How do you grip a surface where tryptophan, leucine and proline sit among histidines and charged side chains? A binder has to cover the greasy parts without stranding the polar ones. That is the problem posed by the helices and loops of our target, a DUF3037 domain-containing protein from the Terrabacteria group.

Here is the target: MHSYEYAIVRFVPRVERQEFINVGVLISCKAQRLLQASYALDQARLLAFAPEADLAFVESHLQHLVAVCEGQGPIGQLDFRERFYWLSAPRSTILQLSPLHAGLCKDLSAALNHLMQRFVLMAKKD

And here is our starting nanobody: EVQLVESGGGLVQAGGSLRLFCAASGFTISSYEVAWLRQAPGKRREWVALIDSAGFPVYADSVKDRFTISRDNAKNTVSLQMNSLKPEDTAIYFCARTGPPYGDLWGQGTQVTVSS

In silico complex, binder last:
């Protein structure tokens, strides 16, 4: 079993209104020195929520978050602890994290997929 | 050409102050998150402060209440005011554009040396 932390990645089109939808999950495991993120943008849902959203801009921010987890760019080249601090630092921009939550798992990738299913992905039509 | 240039480093006694500047050319700095990082001799590079694209500042615990990051959009610069400096603040300080799509942009750095 591995202890891990996670946060939900929120799209916040107008920070002053404090309205958001979930678009991704960030997961970290200190013991394995592992950071992972996944996201899903449902274009119809985003535009219904925020008709003037710049979807390419939103996705570029999400891609950057994933790239940092993968060790890319000035921040991605930092040690695990520094990367996690940067990722979890509060922002007043269109992507914000939920509070950190803790869990236990045998497989971090399976935990990430479960959290994505639970909190981000749209329900099936059936 | 897109670049960042740091300035304002130097030698200062403990308890003193310095102001660093990060000047952007080839792009509008206010459209991006900018971070200050530092690397002390024999240590790993660490982030120090950031200012997000909305102008919200965030600080590492080690410099909180002593350092202030700010932005001057008219001059296309970001600055780091460093007060109450300590010998452990001695490092090369780098500024970096950390927002998408250009995560690989940073300057050459400026040396800050704090003597006892």

Numbering is sequential along each chain, with no antibody scheme. Every structure and effect on binding here comes from computer prediction, not laboratory measurement.

Initially, the nanobody's CDR2 loop lies along target residues 89 to 93, CDR3 reaches target His64 and Pro74, and the framework covers target Leu78 and Trp86. All replacements are in the binder.

## Design 1: E33Y/P100N

Binder Glu33, in CDR1, forms a salt bridge with target Arg91 and a hydrogen bond with Trp86. In CDR3, Pro100 rests against target Ser60, His61 and His64. For binding, E33Y/P100N is predicted to be highly detrimental. No reliable docking emerges. Losing the charge pair may contribute, but we cannot separate the replacements.

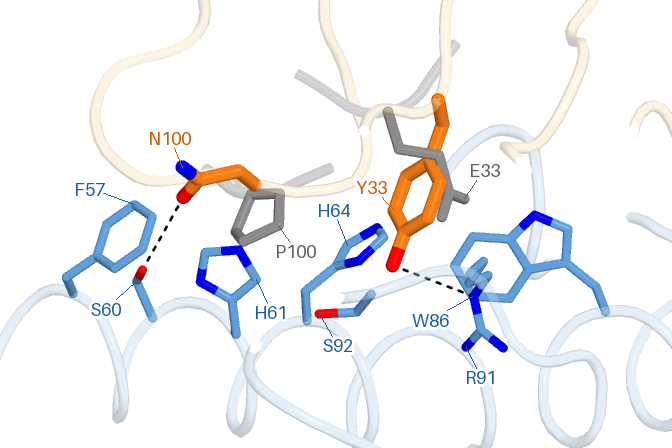
E33Y/P100N near target His64, Trp86 and Arg91, with old side chains gray, new ones orange and target residues blue. Each close-up shows one of several predicted models, with close polar atoms joined by dashes; the description keeps to bonds found in a majority of the models.

## Design 2: L50Q

Leu50, in CDR2, only grazes target Trp86, Ala89 and Arg91. The L50Q variant's predicted affinity, compared with the current lead's, is lower. Its placement is uncertain; perhaps a polar amide suits this spot less than a hydrocarbon does.

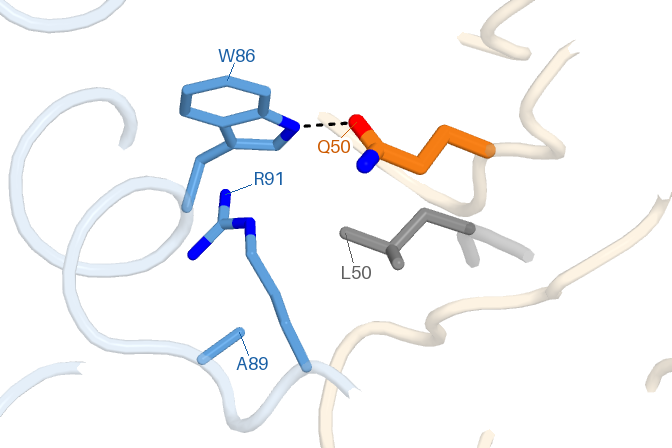
L50Q beside target Trp86, Ala89 and Arg91.

## Design 3: D52E/T98P/D104A

Three hydrogen-bonding residues change: CDR2's Asp52 engages target Ser92, while CDR3's Thr98 and Asp104 engage target His64 and Gly73. With these replacements, the complex is expected to be much less stable. No dependable arrangement appears. Proline lacks a backbone NH, so it might disrupt Thr98's backbone bond.

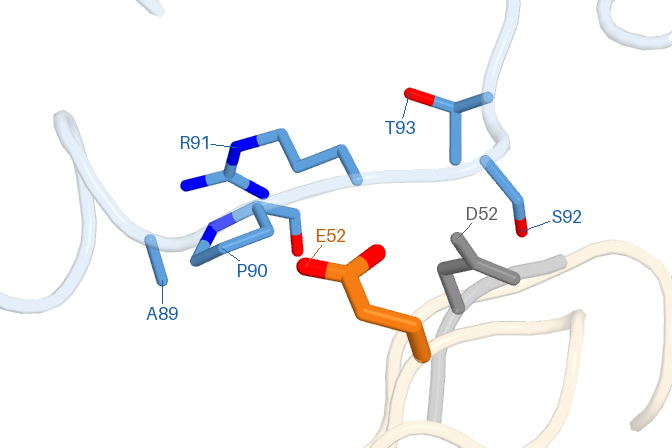
D52E against target residues Ala89 to Thr93.

## Design 4: L50F

Back to binder Leu50, at the fringe of target Trp86, Ala89 and Arg91. The replacement is L50F, and the predicted outcome is essentially no change. Phenylalanine settles against those residues, but binder Val58 leaves target Pro90, possibly cancelling the gain. Leucine stays.

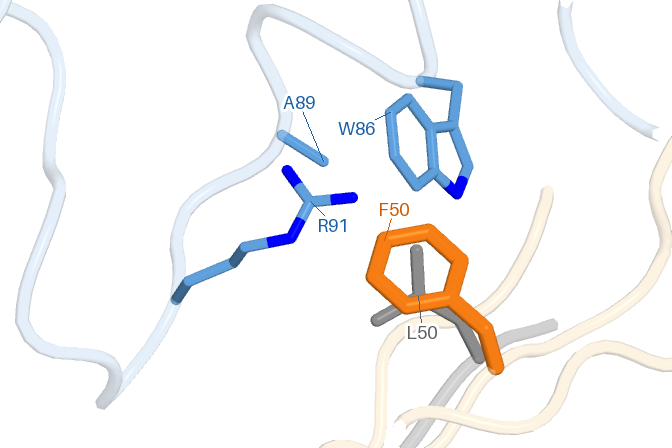
L50F beside target Trp86, Ala89 and Arg91.

## Design 5: T98R/G103S/L105F

Consider these CDR3 replacements. Thr98 nestles against target Ile75 and Trp86, while binder Gly103 and Leu105 skim target Pro74. Relative to the current lead, predicted affinity is sharply lowered. There is no trustworthy geometry to inspect, though arginine may be too large for threonine's place.

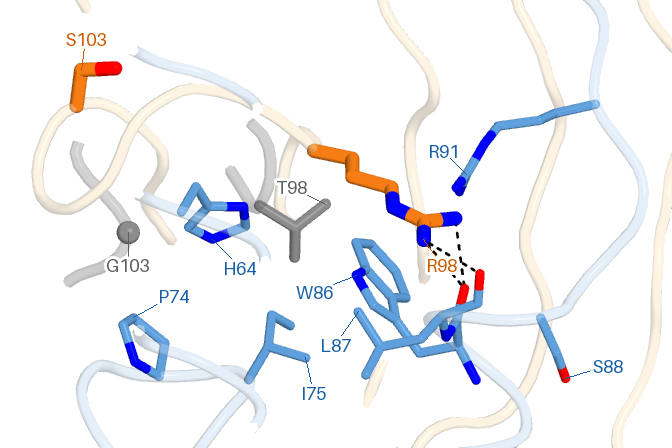
T98R/G103S near target His64, Pro74, Ile75 and Trp86.

## Design 6: I29L/S53P/G103R

CDR1's Ile29 makes no lasting contact, CDR2's Ser53 brushes target Thr93, and binder Gly103 skirts target His64, Gly73 and Pro74. For binding, this combination is computed to be detrimental. The complex is poorly defined, so contacts cannot tell us why.

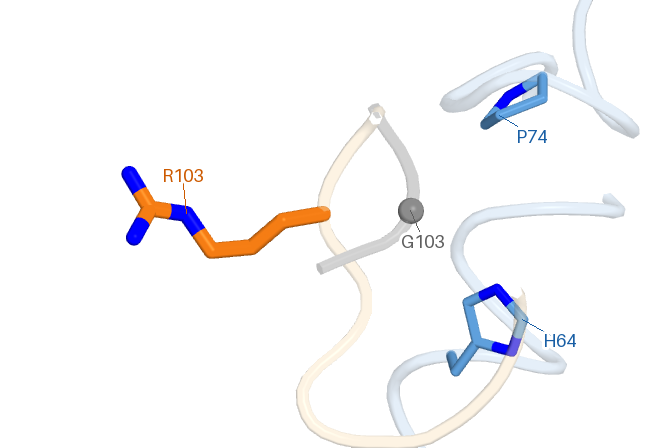
G103R, overlaid on the earlier design's pose, near target His64 and Pro74.

## Design 7: A96P/Y102M

In CDR3, Ala96 touches target Pro74, and binder Tyr102 has no consistent partner. This variant's modelled affinity seems higher than the current lead's, so we carry both replacements forward.

Binder Pro96 still meets target Pro74, and binder Met102 finds no steady contact. Binder Asp104 trades its hydrogen bond for packing against that same proline, and binder Asp52 loses its bond to the target Ser92 side chain. These contacts hardly explain the gain; proline might stiffen the loop's base.

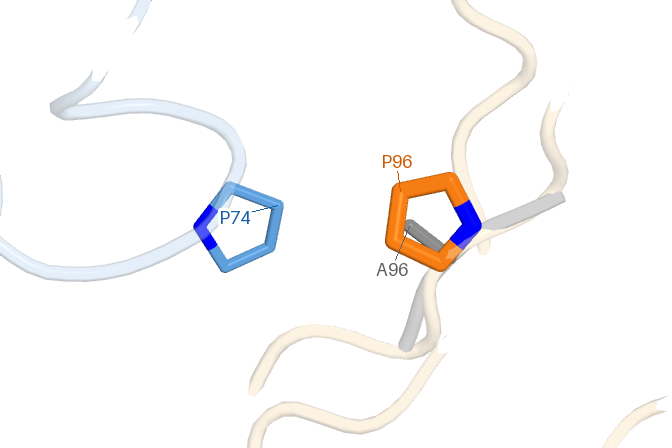
A96P against target Pro74.

## Design 8: S53T/G99N

Binder Ser53 and CDR3's Gly99 lightly touch target Thr93 and His64, respectively. Assuming the binder acquires S53T/G99N, the complex is predicted to be less stable. Both new residues remain marginal, with asparagine also approaching target His61, so the contacts offer no clear reason.

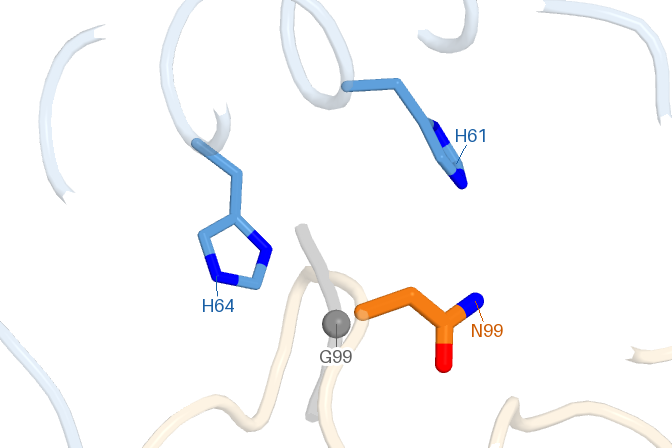
G99N near target His61 and His64.

## Design 9: F56P/G99R

CDR2's Phe56 leans on target Ser92, and binder Gly99 grazes target His64. We make F56P/G99R, and the computed outcome is a steep decline. No convincing complex results. Removing the aromatic ring or crowding the glycine's place could each be responsible.

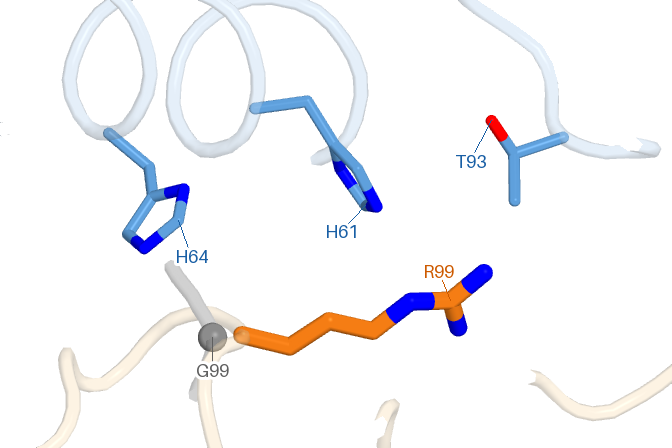
G99R near target His61, His64 and Thr93.

## Design 10: S53Y

Consider S53Y alone, where the binder's serine scarcely reaches target Thr93. Predicted affinity is raised, and this becomes the current lead.

Tyrosine lies against target Phe57, His61 and Thr93 and hydrogen-bonds to the backbone of Ile94. Its ring probably spans a gap that serine cannot, delivering a hydroxyl to a polar partner. Elsewhere, binder Trp47, Met102 and Asp104 pick up target Ala89, Gln72 and Gln77, respectively.

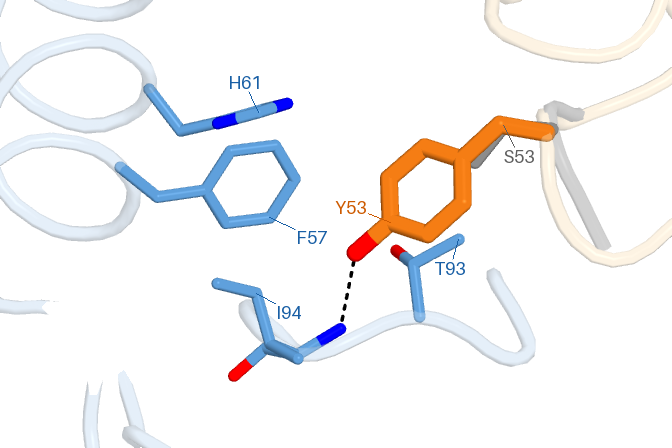
S53Y among target Phe57, His61, Thr93 and Ile94.

## Design 11: L50Q/F56Y

Binder Leu50 now contacts target Arg91, and binder Phe56 contacts target Ser92. For binding, L50Q/F56Y is predicted to be detrimental. The glutamine hydrogen-bonds to target Trp86 and the tyrosine spreads over target Pro90 to Ser92, but binder Trp47 loses target Ala89. That lost packing may outweigh the additions.

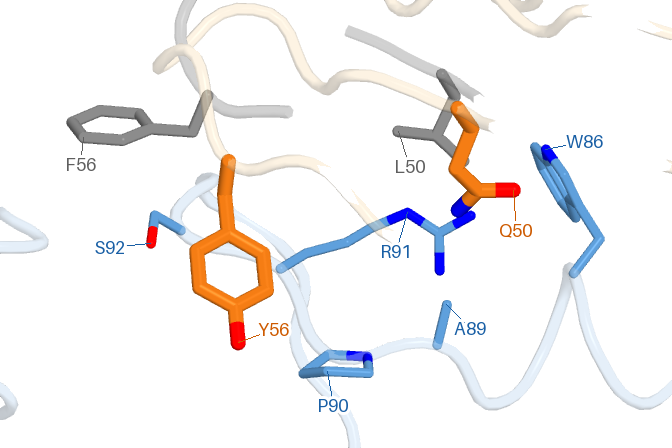
L50Q/F56Y near target Trp86 and Ala89 to Ser92.

## Design 12: P100R/G103D/D104I

Binder Pro100 sits on target Ser60, His61 and His64; binder Gly103 skims target Gly73 and Pro74; binder Asp104 hydrogen-bonds to target Gln77. This variant's computed affinity is far lower than the current lead's.

Arginine meets target Phe57 instead, aspartate has no steady partner, and isoleucine touches target Gly73. Binder Met102 loses target His64 and Ala67, suggesting that CDR3's hold on the helix loosens.

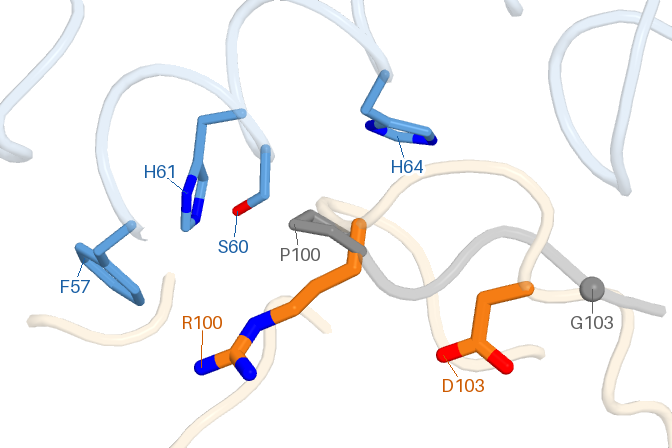
P100R/G103D near target Phe57, Ser60, His61 and His64.

## Design 13: L50Q

Now binder Leu50, resting on target Arg91, changes alone in the current lead. With L50Q, the complex is expected to be less stable.

Glutamine again hydrogen-bonds to target Trp86, yet binder Trp47 loses target Trp86 and Ala89, and binder Tyr53 loses target Phe57. The new bond probably cannot repay the disturbed packing and the cost of stripping water from an amide.

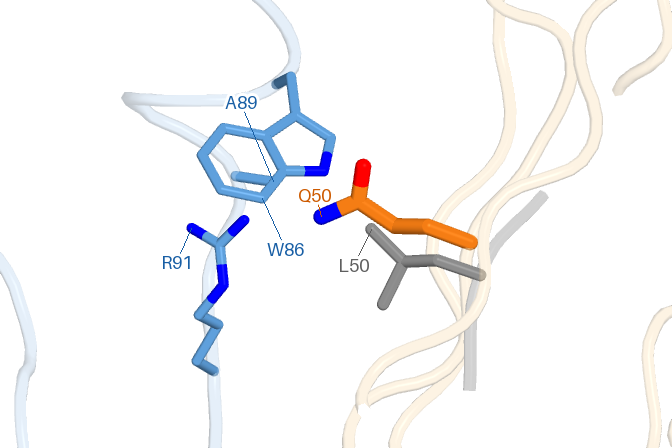
L50Q with target Trp86, Ala89 and Arg91.

## Design 14: F56Y/V58G/G103S

In CDR2, Phe56 and Val58 touch target Ser92 and Pro90, respectively; binder Gly103 brushes target Gly73 and Pro74. We replace all three. The predicted outcome is an improvement, and this becomes the current lead.

Tyrosine covers target Pro90, Arg91 and Ser92, glycine makes no steady contact, and serine stays peripheral. Binder Leu50 gains target Trp86, while binder Asp104 loses its hydrogen bond. Removing valine may give the ring room, although no replacement can take sole credit.

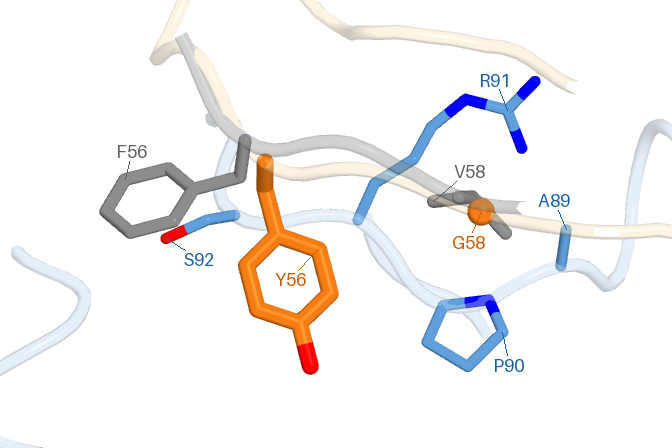
F56Y/V58G along target Ala89 to Ser92.

## Design 15: E33I

Consider E33I, where the binder's glutamate touches target Trp86 and pairs with Arg91. Relative to the current lead, predicted affinity is lowered. Isoleucine keeps the tryptophan contact but cannot form the salt bridge, and binder Tyr56 loses target Pro90 and Arg91. The charge pair may also position that arginine for packing.

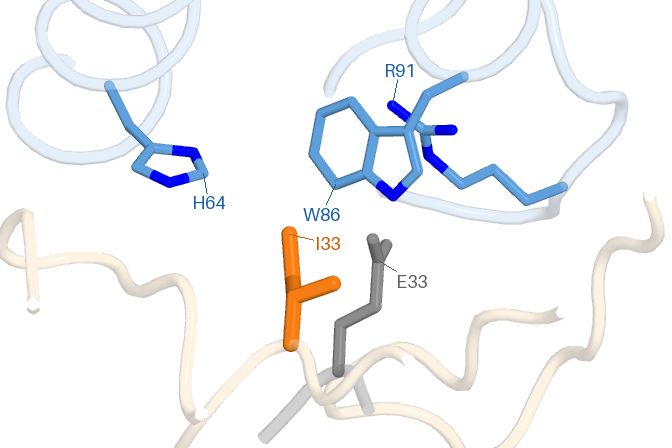
E33I near target His64, Trp86 and Arg91.

## Design 16: Y53F/Y56E

Binder Tyr53 touches target Thr93 and bonds to Ile94's backbone; binder Tyr56 covers target Pro90 to Ser92. For binding, Y53F/Y56E is modelled as detrimental. Phenylalanine retains the threonine contact but has no hydroxyl for the bond, and glutamate gives up target Pro90. Either loss could matter.

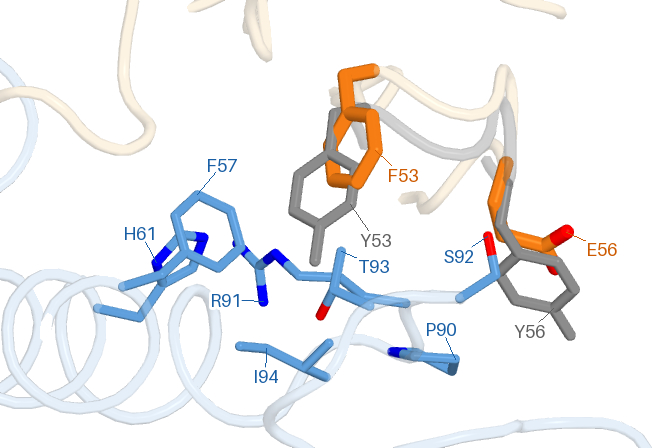
Y53F/Y56E along target Pro90 to Ile94.

## Design 17: Y53V/Y56R/G99K

The same tyrosines on that target loop change alongside binder Gly99, whose backbone now hydrogen-bonds to target His64. This variant's predicted affinity is far below the current lead's.

Arginine keeps the loop contacts and bonds to target Ser92, but valine hardly reaches target Thr93 and lysine finds no steady partner. Binder Thr98 also loses target His64 and Ile75, so both CDR2 and CDR3 probably suffer.

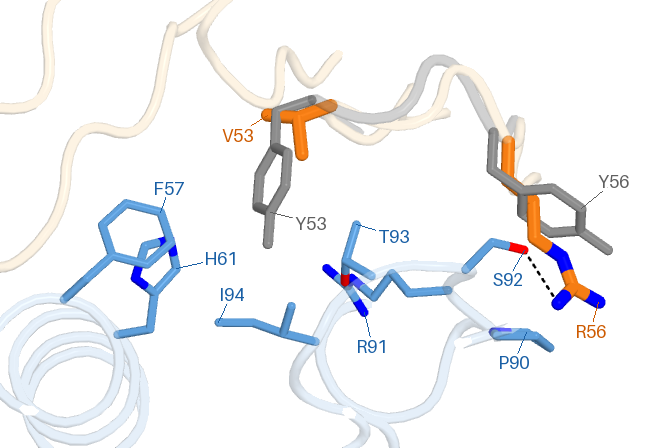
Y53V/Y56R near target Phe57, His61 and Pro90 to Ile94.

## What this target wants

The best design overall is design 14, carrying S53Y/F56Y/V58G/A96P/Y102M/G103S. It is predicted to bind far better than the start, with a confidently modelled interface.

Its sequence is: EVQLVESGGGLVQAGGSLRLFCAASGFTISSYEVAWLRQAPGKRREWVALIDYAGYPGYADSVKDRFTISRDNAKNTVSLQMNSLKPEDTAIYFCPRTGPPMSDLWGQGTQVTVSS

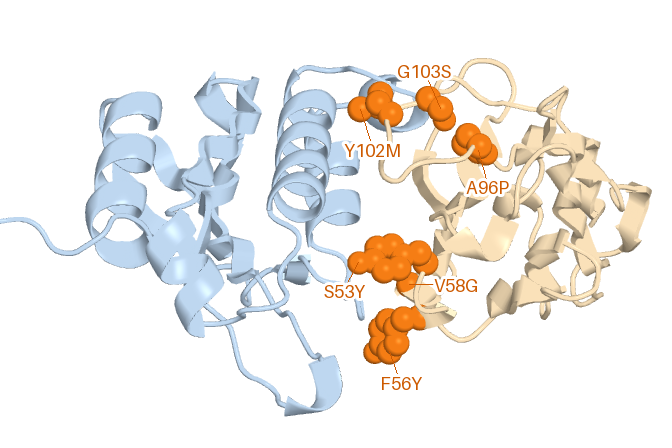
The final complex, with the target pale blue, the binder pale orange and side chains that differ from the start as orange spheres.

Around target Trp86 and Arg91, the predictions favor a binder with glutamate at 33, tryptophan at 47 and a hydrophobic residue at 50. Along the adjoining target loop, they favor binder Tyr53, the only gain isolated by a single replacement, accompanied by Asp52 and an aromatic ring at 56.

In CDR3, the favored design holds target His64 with binder Thr98, Gly99, Pro100 and Met102, and target Pro74 with binder Pro96. Framework Trp106 shares that proline, while framework Leu37 and Arg45 cover target Leu78.

The predictions argue against glutamine at binder position 50 and against giving up the salt bridge at 33. They also disfavor long, positive side chains at 98, 99, 100 and 103, though these only appear alongside other replacements. Above all, they suggest judging each new hydrogen bond by what happens to the packing around it.